Side-chain replacements in a minibinder directed at a bacterial acyltransferase

The target, a bacterial acyltransferase or one domain of it, had the sequence: MEFINPSNISIGDNVVINKKVLLDGRGGKLVIGNNVDIAQEVNIWTLEHDVNDNMHKEKPGDVIIEDFVWIASRVTILPGVKIGKGAVVACGAVVTKDVPSLSIVGGIPARIIGYRKNNLSYKLDYSPWFQ

The starting 67-residue minibinder had the sequence: DHNSPNRLRLEYPYPGGKSLTWSYSVDLGQLIVRRKGKVSKADKKRADKEALKILAKRIPEMEAARQ

In silico complex, binder last:
């Protein structure tokens, strides 16, 4: 698990982050809300390089993960993306654009594949392994 | 065992039995962030900044020591 430039990262309450997750705060703010579940091997980038620039200039962007978002395993999130409240990102997706609230997105690049039927009244209350 | 070499818990207590807790297990590779009670936005921002600074340093060290 890796935090790059953690001073630009904020994480809300009742959040679970699983193994081999990378959180990048180099290019902008990474904001993670409440009741967020991030599965293993997820990479969240706030910095990339511009493929349309011959010098490969840095291309920064804030990332916002809203409340009740569930990010499945091996997802990649690119700079400048907002993932809307209660959205689900399917396993292996590459998210290049904003994800609407309560949508389910998948694929490379990620596209809407469904909608979540949930009133978002739950709390992620994982038992601490210390108890 | 709360203080095993494979686990790190950072607890930030506040008046009234309130707290912010960051718990990492290297065995599970899992970080859990919890709040007990209502903590001001300023107190949370301060605790989160300190906790993430510690975790960003300690987690790689703990993972490397597992080898």
């Amino acid at each position: 698990m890796e935090f790059i430039n953690p001073s630009n990262i904020s994480i809300g309450d009742n959040v679970v982050i699983n193994k081999k997750v990378l959180l990048d705060g180099r290019g902008g703010k990474l904001v993670i809300g409440n009741n967020v579940d991030i599965a293993q091997e997820v990479n969240i980038w706030t910095l990339e390089h511009d493929v349309n620039d011959n010098m490969h200039k840095e291309k920064p962007g804030d990332v916002i993960i809203e409340d009740f978002v569930w990010i499945a395993s091996r997802v990649t999130i690119l700079p400048g993306v907002k993932i809307g409240k209660g959205a689900v990102v399917a396993c292996g997706a590459v998210v290049t654009k904003d994800v609407p609230s309560l949508s389910i997105v998948g694929g490379i690049p990620a596209r809407i594949i469904g909608y979540r039927k949930n009133n978002l009244s739950y709390k992620l209350d994982y038992s601490p392994w210390f108890q | 065992d709360h203080n095993s070499p494979n686990r790190l818990r950072l607890e930030y207590p506040y008046p009234g039995g309130k707290s912010l807790t960051w718990s990492y297990s290297v065995d599970l590779g899992q970080l859990i962030v919890r709040r007990k009670g209502k903590v001001s936005k300023a107190d949370k921002k301060r605790a989160d900044k300190e906790a993430l600074k510690i975790l960003a340093k300690r987690i790689p060290e703990m993972e490397a020591a597992r080898q």

The site lay mainly within target residues 1 to 19, with additions from the C-terminal tail. The binder's third strand formed backbone hydrogen bonds with target Asn14, Val15, Ile17 and Lys19, while its helix covered target Met1, Phe3, Pro6 and Ile9 and reached the loop carrying Asp13. All structures and binding effects described here were predicted by computation, not measured. Each candidate was made from, and compared with, the best design so far, termed the reference.

1. The replacement p.Tyr24Arg was predicted to render the binder far less potent than the reference, the starting design. Tyr24, on the binder's second strand, had only grazed target Met1 and Phe130, yet the variant could not be placed on the target with confidence. Such light contacts did not explain the loss, although the aromatic ring may have supported the binder's own fold.

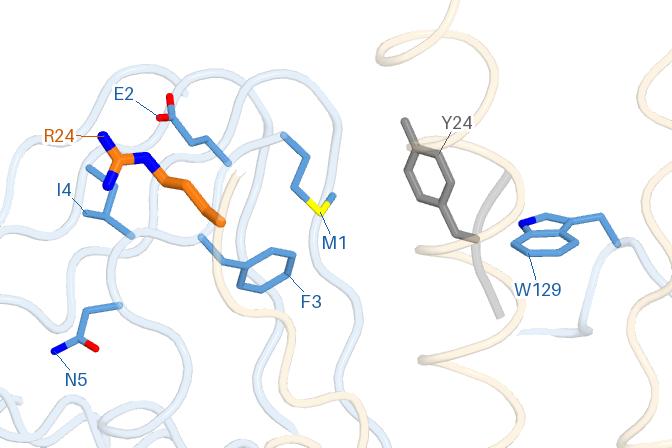
The p.Tyr24Arg variant overlaid on the earlier pose near target Met1, Phe3 and Trp129, with the old side chain gray, the new one orange and target residues blue. In every panel, a dashed line is a polar contact in that particular model; some don't hold up in repeat predictions, and the text doesn't count them.

2. When introduced together, p.Gly29Arg + p.Lys44Ile + p.Ile59Arg greatly impaired predicted binding, and no reliable pose emerged. Binder Gly29 had paired with the backbone of target Lys19; on the helix, Lys44 had formed a salt bridge with target Asp13, and Ile59 had rested against target Met1. Crowding of the strand, loss of an ion pair and a charge at a hydrophobic contact were all plausible causes.

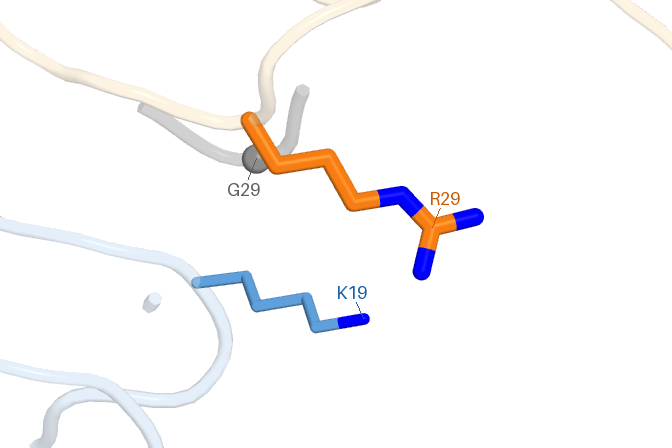
The p.Gly29Arg replacement beside target Lys19.

3. Predicted binding by the p.Asp48Asn variant surpassed that of the reference. On the binder helix, Asp48 had scarcely reached target Ile11, whereas Asn48 hydrogen-bonded to the backbone of target Ile9 and Ile11 and lay against Ser10. Binder Leu52 also gained contact with target Ile11, while Ser23 lost target Phe130. Unlike a carboxylate, an amide can donate hydrogen bonds as well as accept them, which probably suited this exposed backbone. The candidate became the reference.

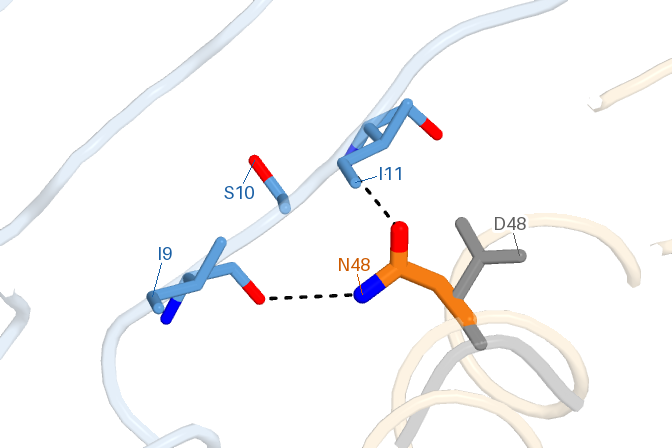
The p.Asp48Asn replacement with target Ile9, Ser10 and Ile11.

4. With p.Arg35Asp, computed binding went down. Arg35, on the binder's third strand, had formed a salt bridge with target Asp13. The aspartate still touched that residue but brought two negative charges together, so attraction had presumably given way to repulsion. The reference was retained.

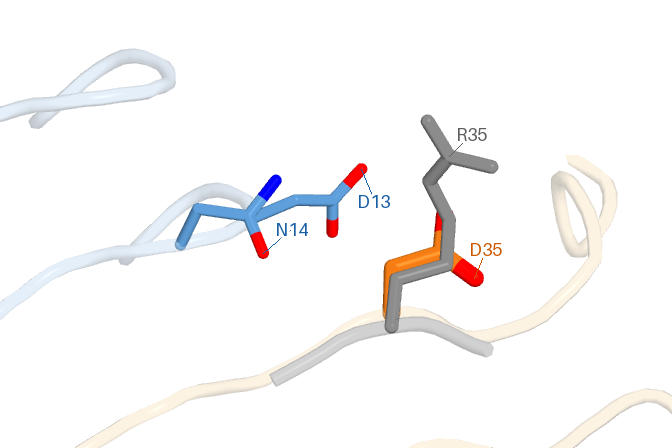
The p.Arg35Asp replacement with target Asp13 and Asn14.

5. The combination p.Gly29Trp + p.Ile59Val + p.Glu63Asp was expected to make the binder much less potent, and it yielded no dependable model of the complex. It put a bulky ring where the binder strand paired with target Lys19. It also shortened two helix side chains at target Met1, where Ile59 had packed and Glu63 had hydrogen-bonded to the backbone. This candidate alone could not separate these effects.

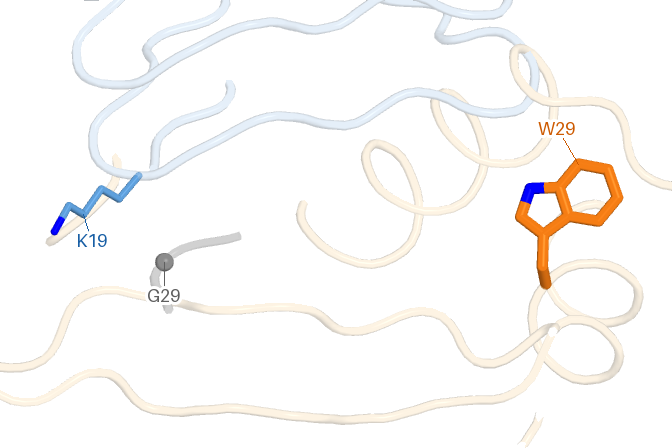
The p.Gly29Trp replacement overlaid on the earlier pose beside target Lys19.

6. Introducing p.Trp22Tyr + p.Leu31Glu + p.Arg34Lys impaired modelled binding. On the binder's second strand, Tyr22 kept only a trace of the tryptophan's contact with target Ile11. On the third, Lys34 preserved a salt bridge with target Asp125, and Glu31 kept the leucine's contacts with target Met1 and Ile17, including the backbone pairing. A carboxylate between those hydrophobic side chains was the likeliest liability, although it was not tested alone.

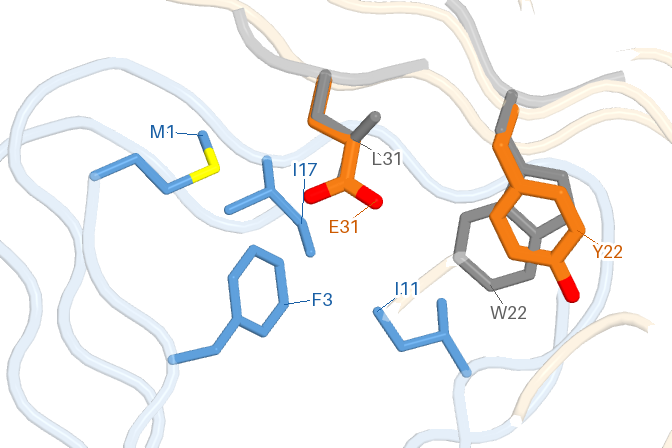
The p.Leu31Glu and p.Trp22Tyr replacements with target Met1, Phe3, Ile11 and Ile17.

7. Predicted binding by the p.Ile32Asn + p.Val33Met + p.Arg35Trp variant trailed far behind that of the reference. All three lay on the binder's third strand. Asn32 exchanged packing on target Tyr126 for a hydrogen bond to its backbone and contact with Pro128. Met33 kept the strand pairing and reached target Gly12 as well as Ile11, while Trp35 hydrogen-bonded to target Asp13 in place of the salt bridge. Binder Asn48 lost its bond to target Ile9. The surviving contacts gave little sign of so large a decline; removing two β-branched residues, which favor strands, may have contributed.

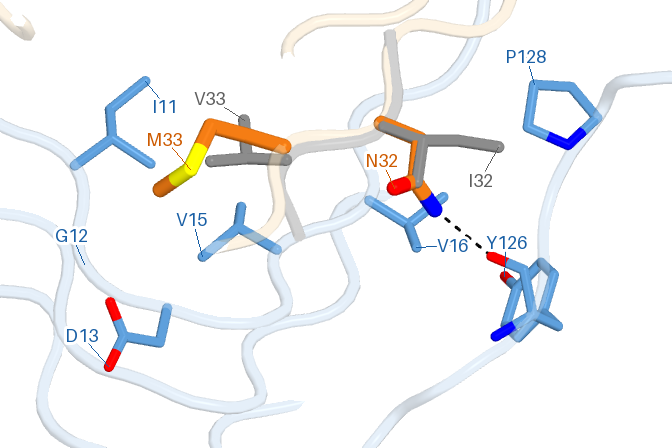
The p.Val33Met and p.Ile32Asn replacements among target Ile11, Gly12, Val15, Val16, Tyr126 and Pro128.

8. With p.Leu28Ser + p.Arg35His + p.Glu63Ile, computed binding stayed about level. In the binder loop, Ser28 brushed target Lys19 as the leucine had, and Ile63 gave up the hydrogen bond to target Met1. His35 lay against target Gly12 and Asp13, with a backbone hydrogen bond to the latter. Neither it nor binder Lys44 retained a salt bridge to Asp13, but new packing, including binder Leu31 on target Phe3, may have compensated. The reference was unchanged.

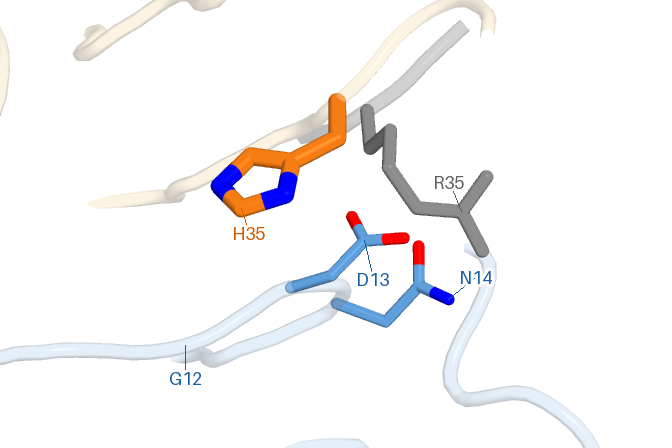
The p.Arg35His replacement with target Gly12, Asp13 and Asn14.

9. The set p.Leu31Tyr + p.Arg35Phe + p.Glu63Val was predicted to leave the binder far less potent, with its position on the target uncertain. Binder Leu31 had fitted against target Met1 and Ile17, where a tyrosine may have been too large. The other replacements removed the side chains that had bonded to target Asp13 and the Met1 backbone, so no single cause could be assigned.

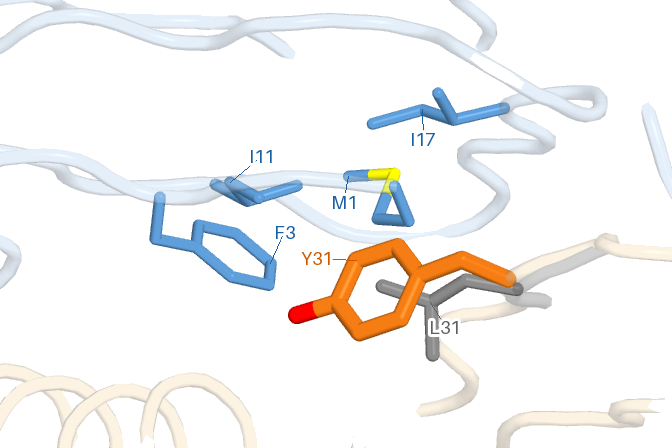
The p.Leu31Tyr replacement with target Met1, Phe3, Ile11 and Ile17.

10. Introduced alone, p.Gly29Trp severely impaired predicted binding and left no trustworthy pose. This replacement was therefore sufficient to account for the result of candidate 5. Glycine can adopt backbone angles unfavorable to other residues and needs little room, and either property may have allowed the binder to leave its loop and pair with target Lys19. The arginine in candidate 2 was consistent with this reading.

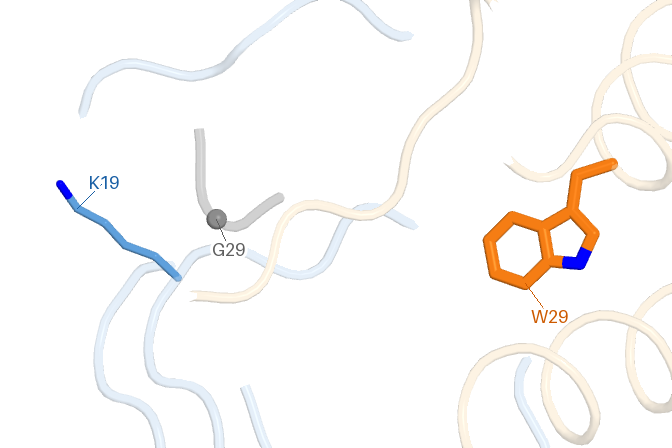
The p.Gly29Trp variant overlaid on the earlier pose at target Lys19.

11. Modelled binding by the p.Lys44Thr + p.Asn48Arg + p.Leu52Ala variant fell short of that of the reference. Along the binder helix, Thr44 lost steady contact with the target. Arg48 took over the salt bridge to target Asp13 and kept the bond to the Ile11 backbone, but not that to Ile9. Ala52 barely reached the target's hydrophobic patch, where leucine had covered Phe3, Ile9 and Ile11. The relocated ion pair apparently did not offset the combined losses.

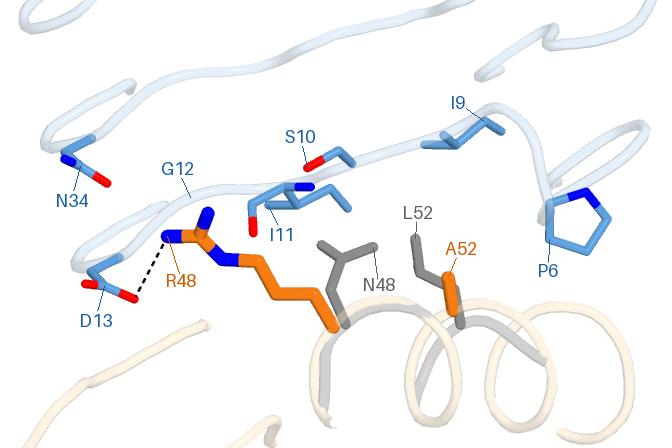
The p.Asn48Arg and p.Leu52Ala replacements facing target Pro6 and the stretch from Ile9 to Asp13.

12. With p.Glu63Ile alone, predicted binding was essentially unchanged. The glutamate's hydrogen bond to the target Met1 backbone gave way to a faint contact, while binder Ile32 gained packing on target Val16 and Tyr24 lost it on target Met1. As candidate 8 had suggested, this bond near the end of the helix seemed dispensable. The reference kept Glu63.

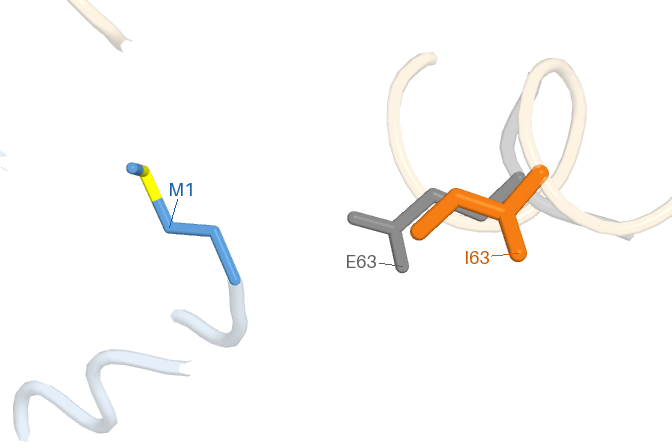
The p.Glu63Ile replacement beside target Met1.

13. The combination p.Trp22Tyr + p.Leu28Pro + p.Pro60Lys was predicted to render the binder more potent. Tyr22 lost the tryptophan's contact with target Ile11, and Pro28, like leucine, only skimmed target Lys19. Lys60 lay against target Glu2, whereas the proline had made no steady contact. Binder Lys44 gained hydrogen bonds to the backbone of target Ile11 and Gly12, although Asn48 lost its bond to target Ile9 and Ile32 its contact with target Tyr126. Removing a proline from the helix or stiffening the loop with one could have helped, but no replacement was isolated. All three were carried into the new reference.

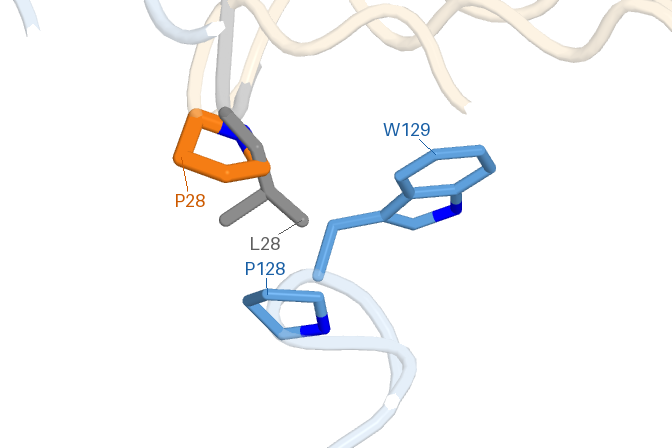
The p.Leu28Pro replacement with target Pro128 and Trp129.

14. When introduced into this reference, p.Arg35Gln impaired computed binding. Gln35 still touched target Asp13, but a neutral hydrogen bond replaced the salt bridge, and binder Lys44 lost its bonds to the backbone of target Ile11 and Gly12. Arginine thus appeared to help both through its charge and by keeping the neighboring contacts in place, although histidine had been tolerated alongside other changes in candidate 8.

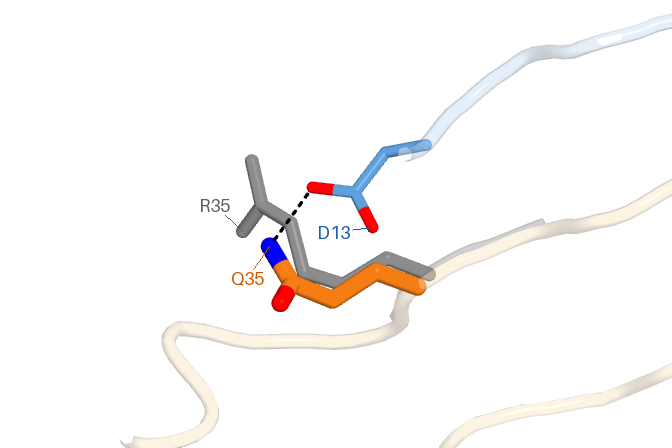
The p.Arg35Gln replacement beside target Asp13.

15. Predicted binding by the p.Tyr24Ile + p.Val33His + p.Lys44Leu variant lagged far behind that of the reference, and no convincing complex was obtained. Binder Tyr24 had packed against target Met1, and Val33 against target Ile11 from within the paired strand. Leucine could reproduce neither the salt bridge of Lys44 to target Asp13 nor its hydrogen bonds to the adjacent backbone. Any of these changes could have contributed.

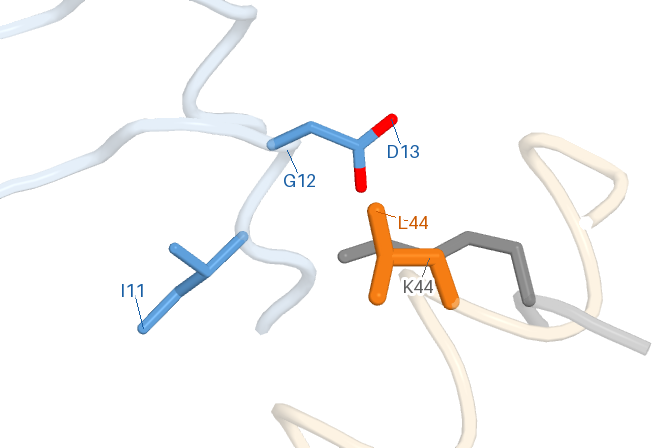
The p.Lys44Leu replacement overlaid on the earlier pose with target Ile11, Gly12 and Asp13.

16. With p.Pro28Leu + p.Val33Phe + p.Ile59Val, modelled binding dropped steeply. The restored Leu28 met target Trp129, while the shorter Val59 hardly reached target Met1. Phe33 kept the strand pairing and spread from target Ile11 to Val15 and Ile17, but binder Leu31 lost its packing on Ile17 and Lys44 its bonds to the target backbone. The ring may have displaced its neighbors, although the other two replacements could have shared responsibility.

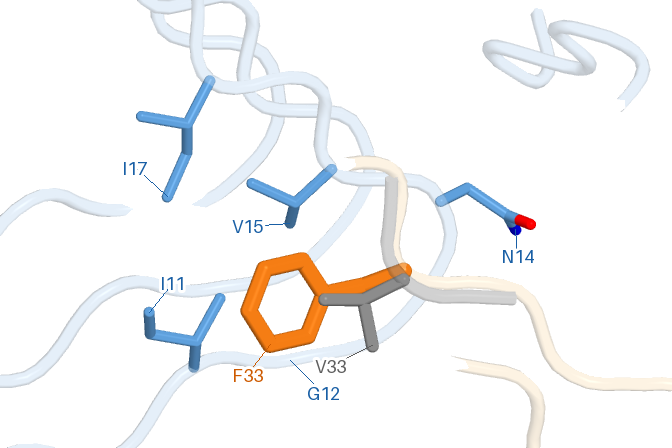
The p.Val33Phe replacement among target Ile11, Gly12, Asn14, Val15 and Ile17.

The best design overall was candidate 13, carrying p.Trp22Tyr + p.Leu28Pro + p.Asp48Asn + p.Pro60Lys. Its interface was modelled with confidence, and it was predicted to bind far better than the starting design.

Its sequence was: DHNSPNRLRLEYPYPGGKSLTYSYSVDPGQLIVRRKGKVSKADKKRANKEALKILAKRIKEMEAARQ

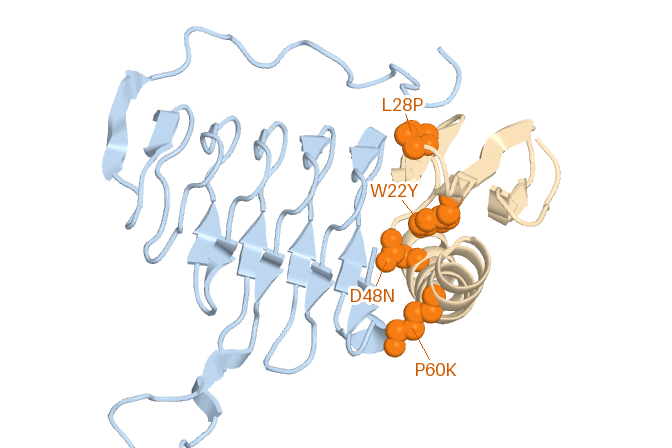
The final complex, with the target pale blue, the binder pale orange and the side chains that differ from the start as orange spheres.

Taken together, the predictions favored a binder strand paired with the target backbone between Asn14 and Lys19, with glycine at binder position 29 and moderately sized hydrophobic residues, Leu31, Ile32 and Val33, along it. On the helix, they favored Asn48 over aspartate against the target Ile11 backbone, and the best design kept Leu52, Ala56 and Ile59 over the patch formed by target Met1, Phe3, Pro6, Ile9 and Ile11. Target Asp13 was best served by binder Arg35 and Lys44, and Tyr24 was worth retaining despite its modest contact. Binder Tyr22, Pro28 and Lys60 were supported only as a group, while position 63 tolerated isoleucine. The predictions argued against bulk at binder position 29, arginine at 24, and aspartate or glutamine at 35. Less certainly, because these changes were made only in combinations, they disfavored charged or larger side chains at 31 and 33, loss of the lysine at 44, and smaller side chains at 52 and 59.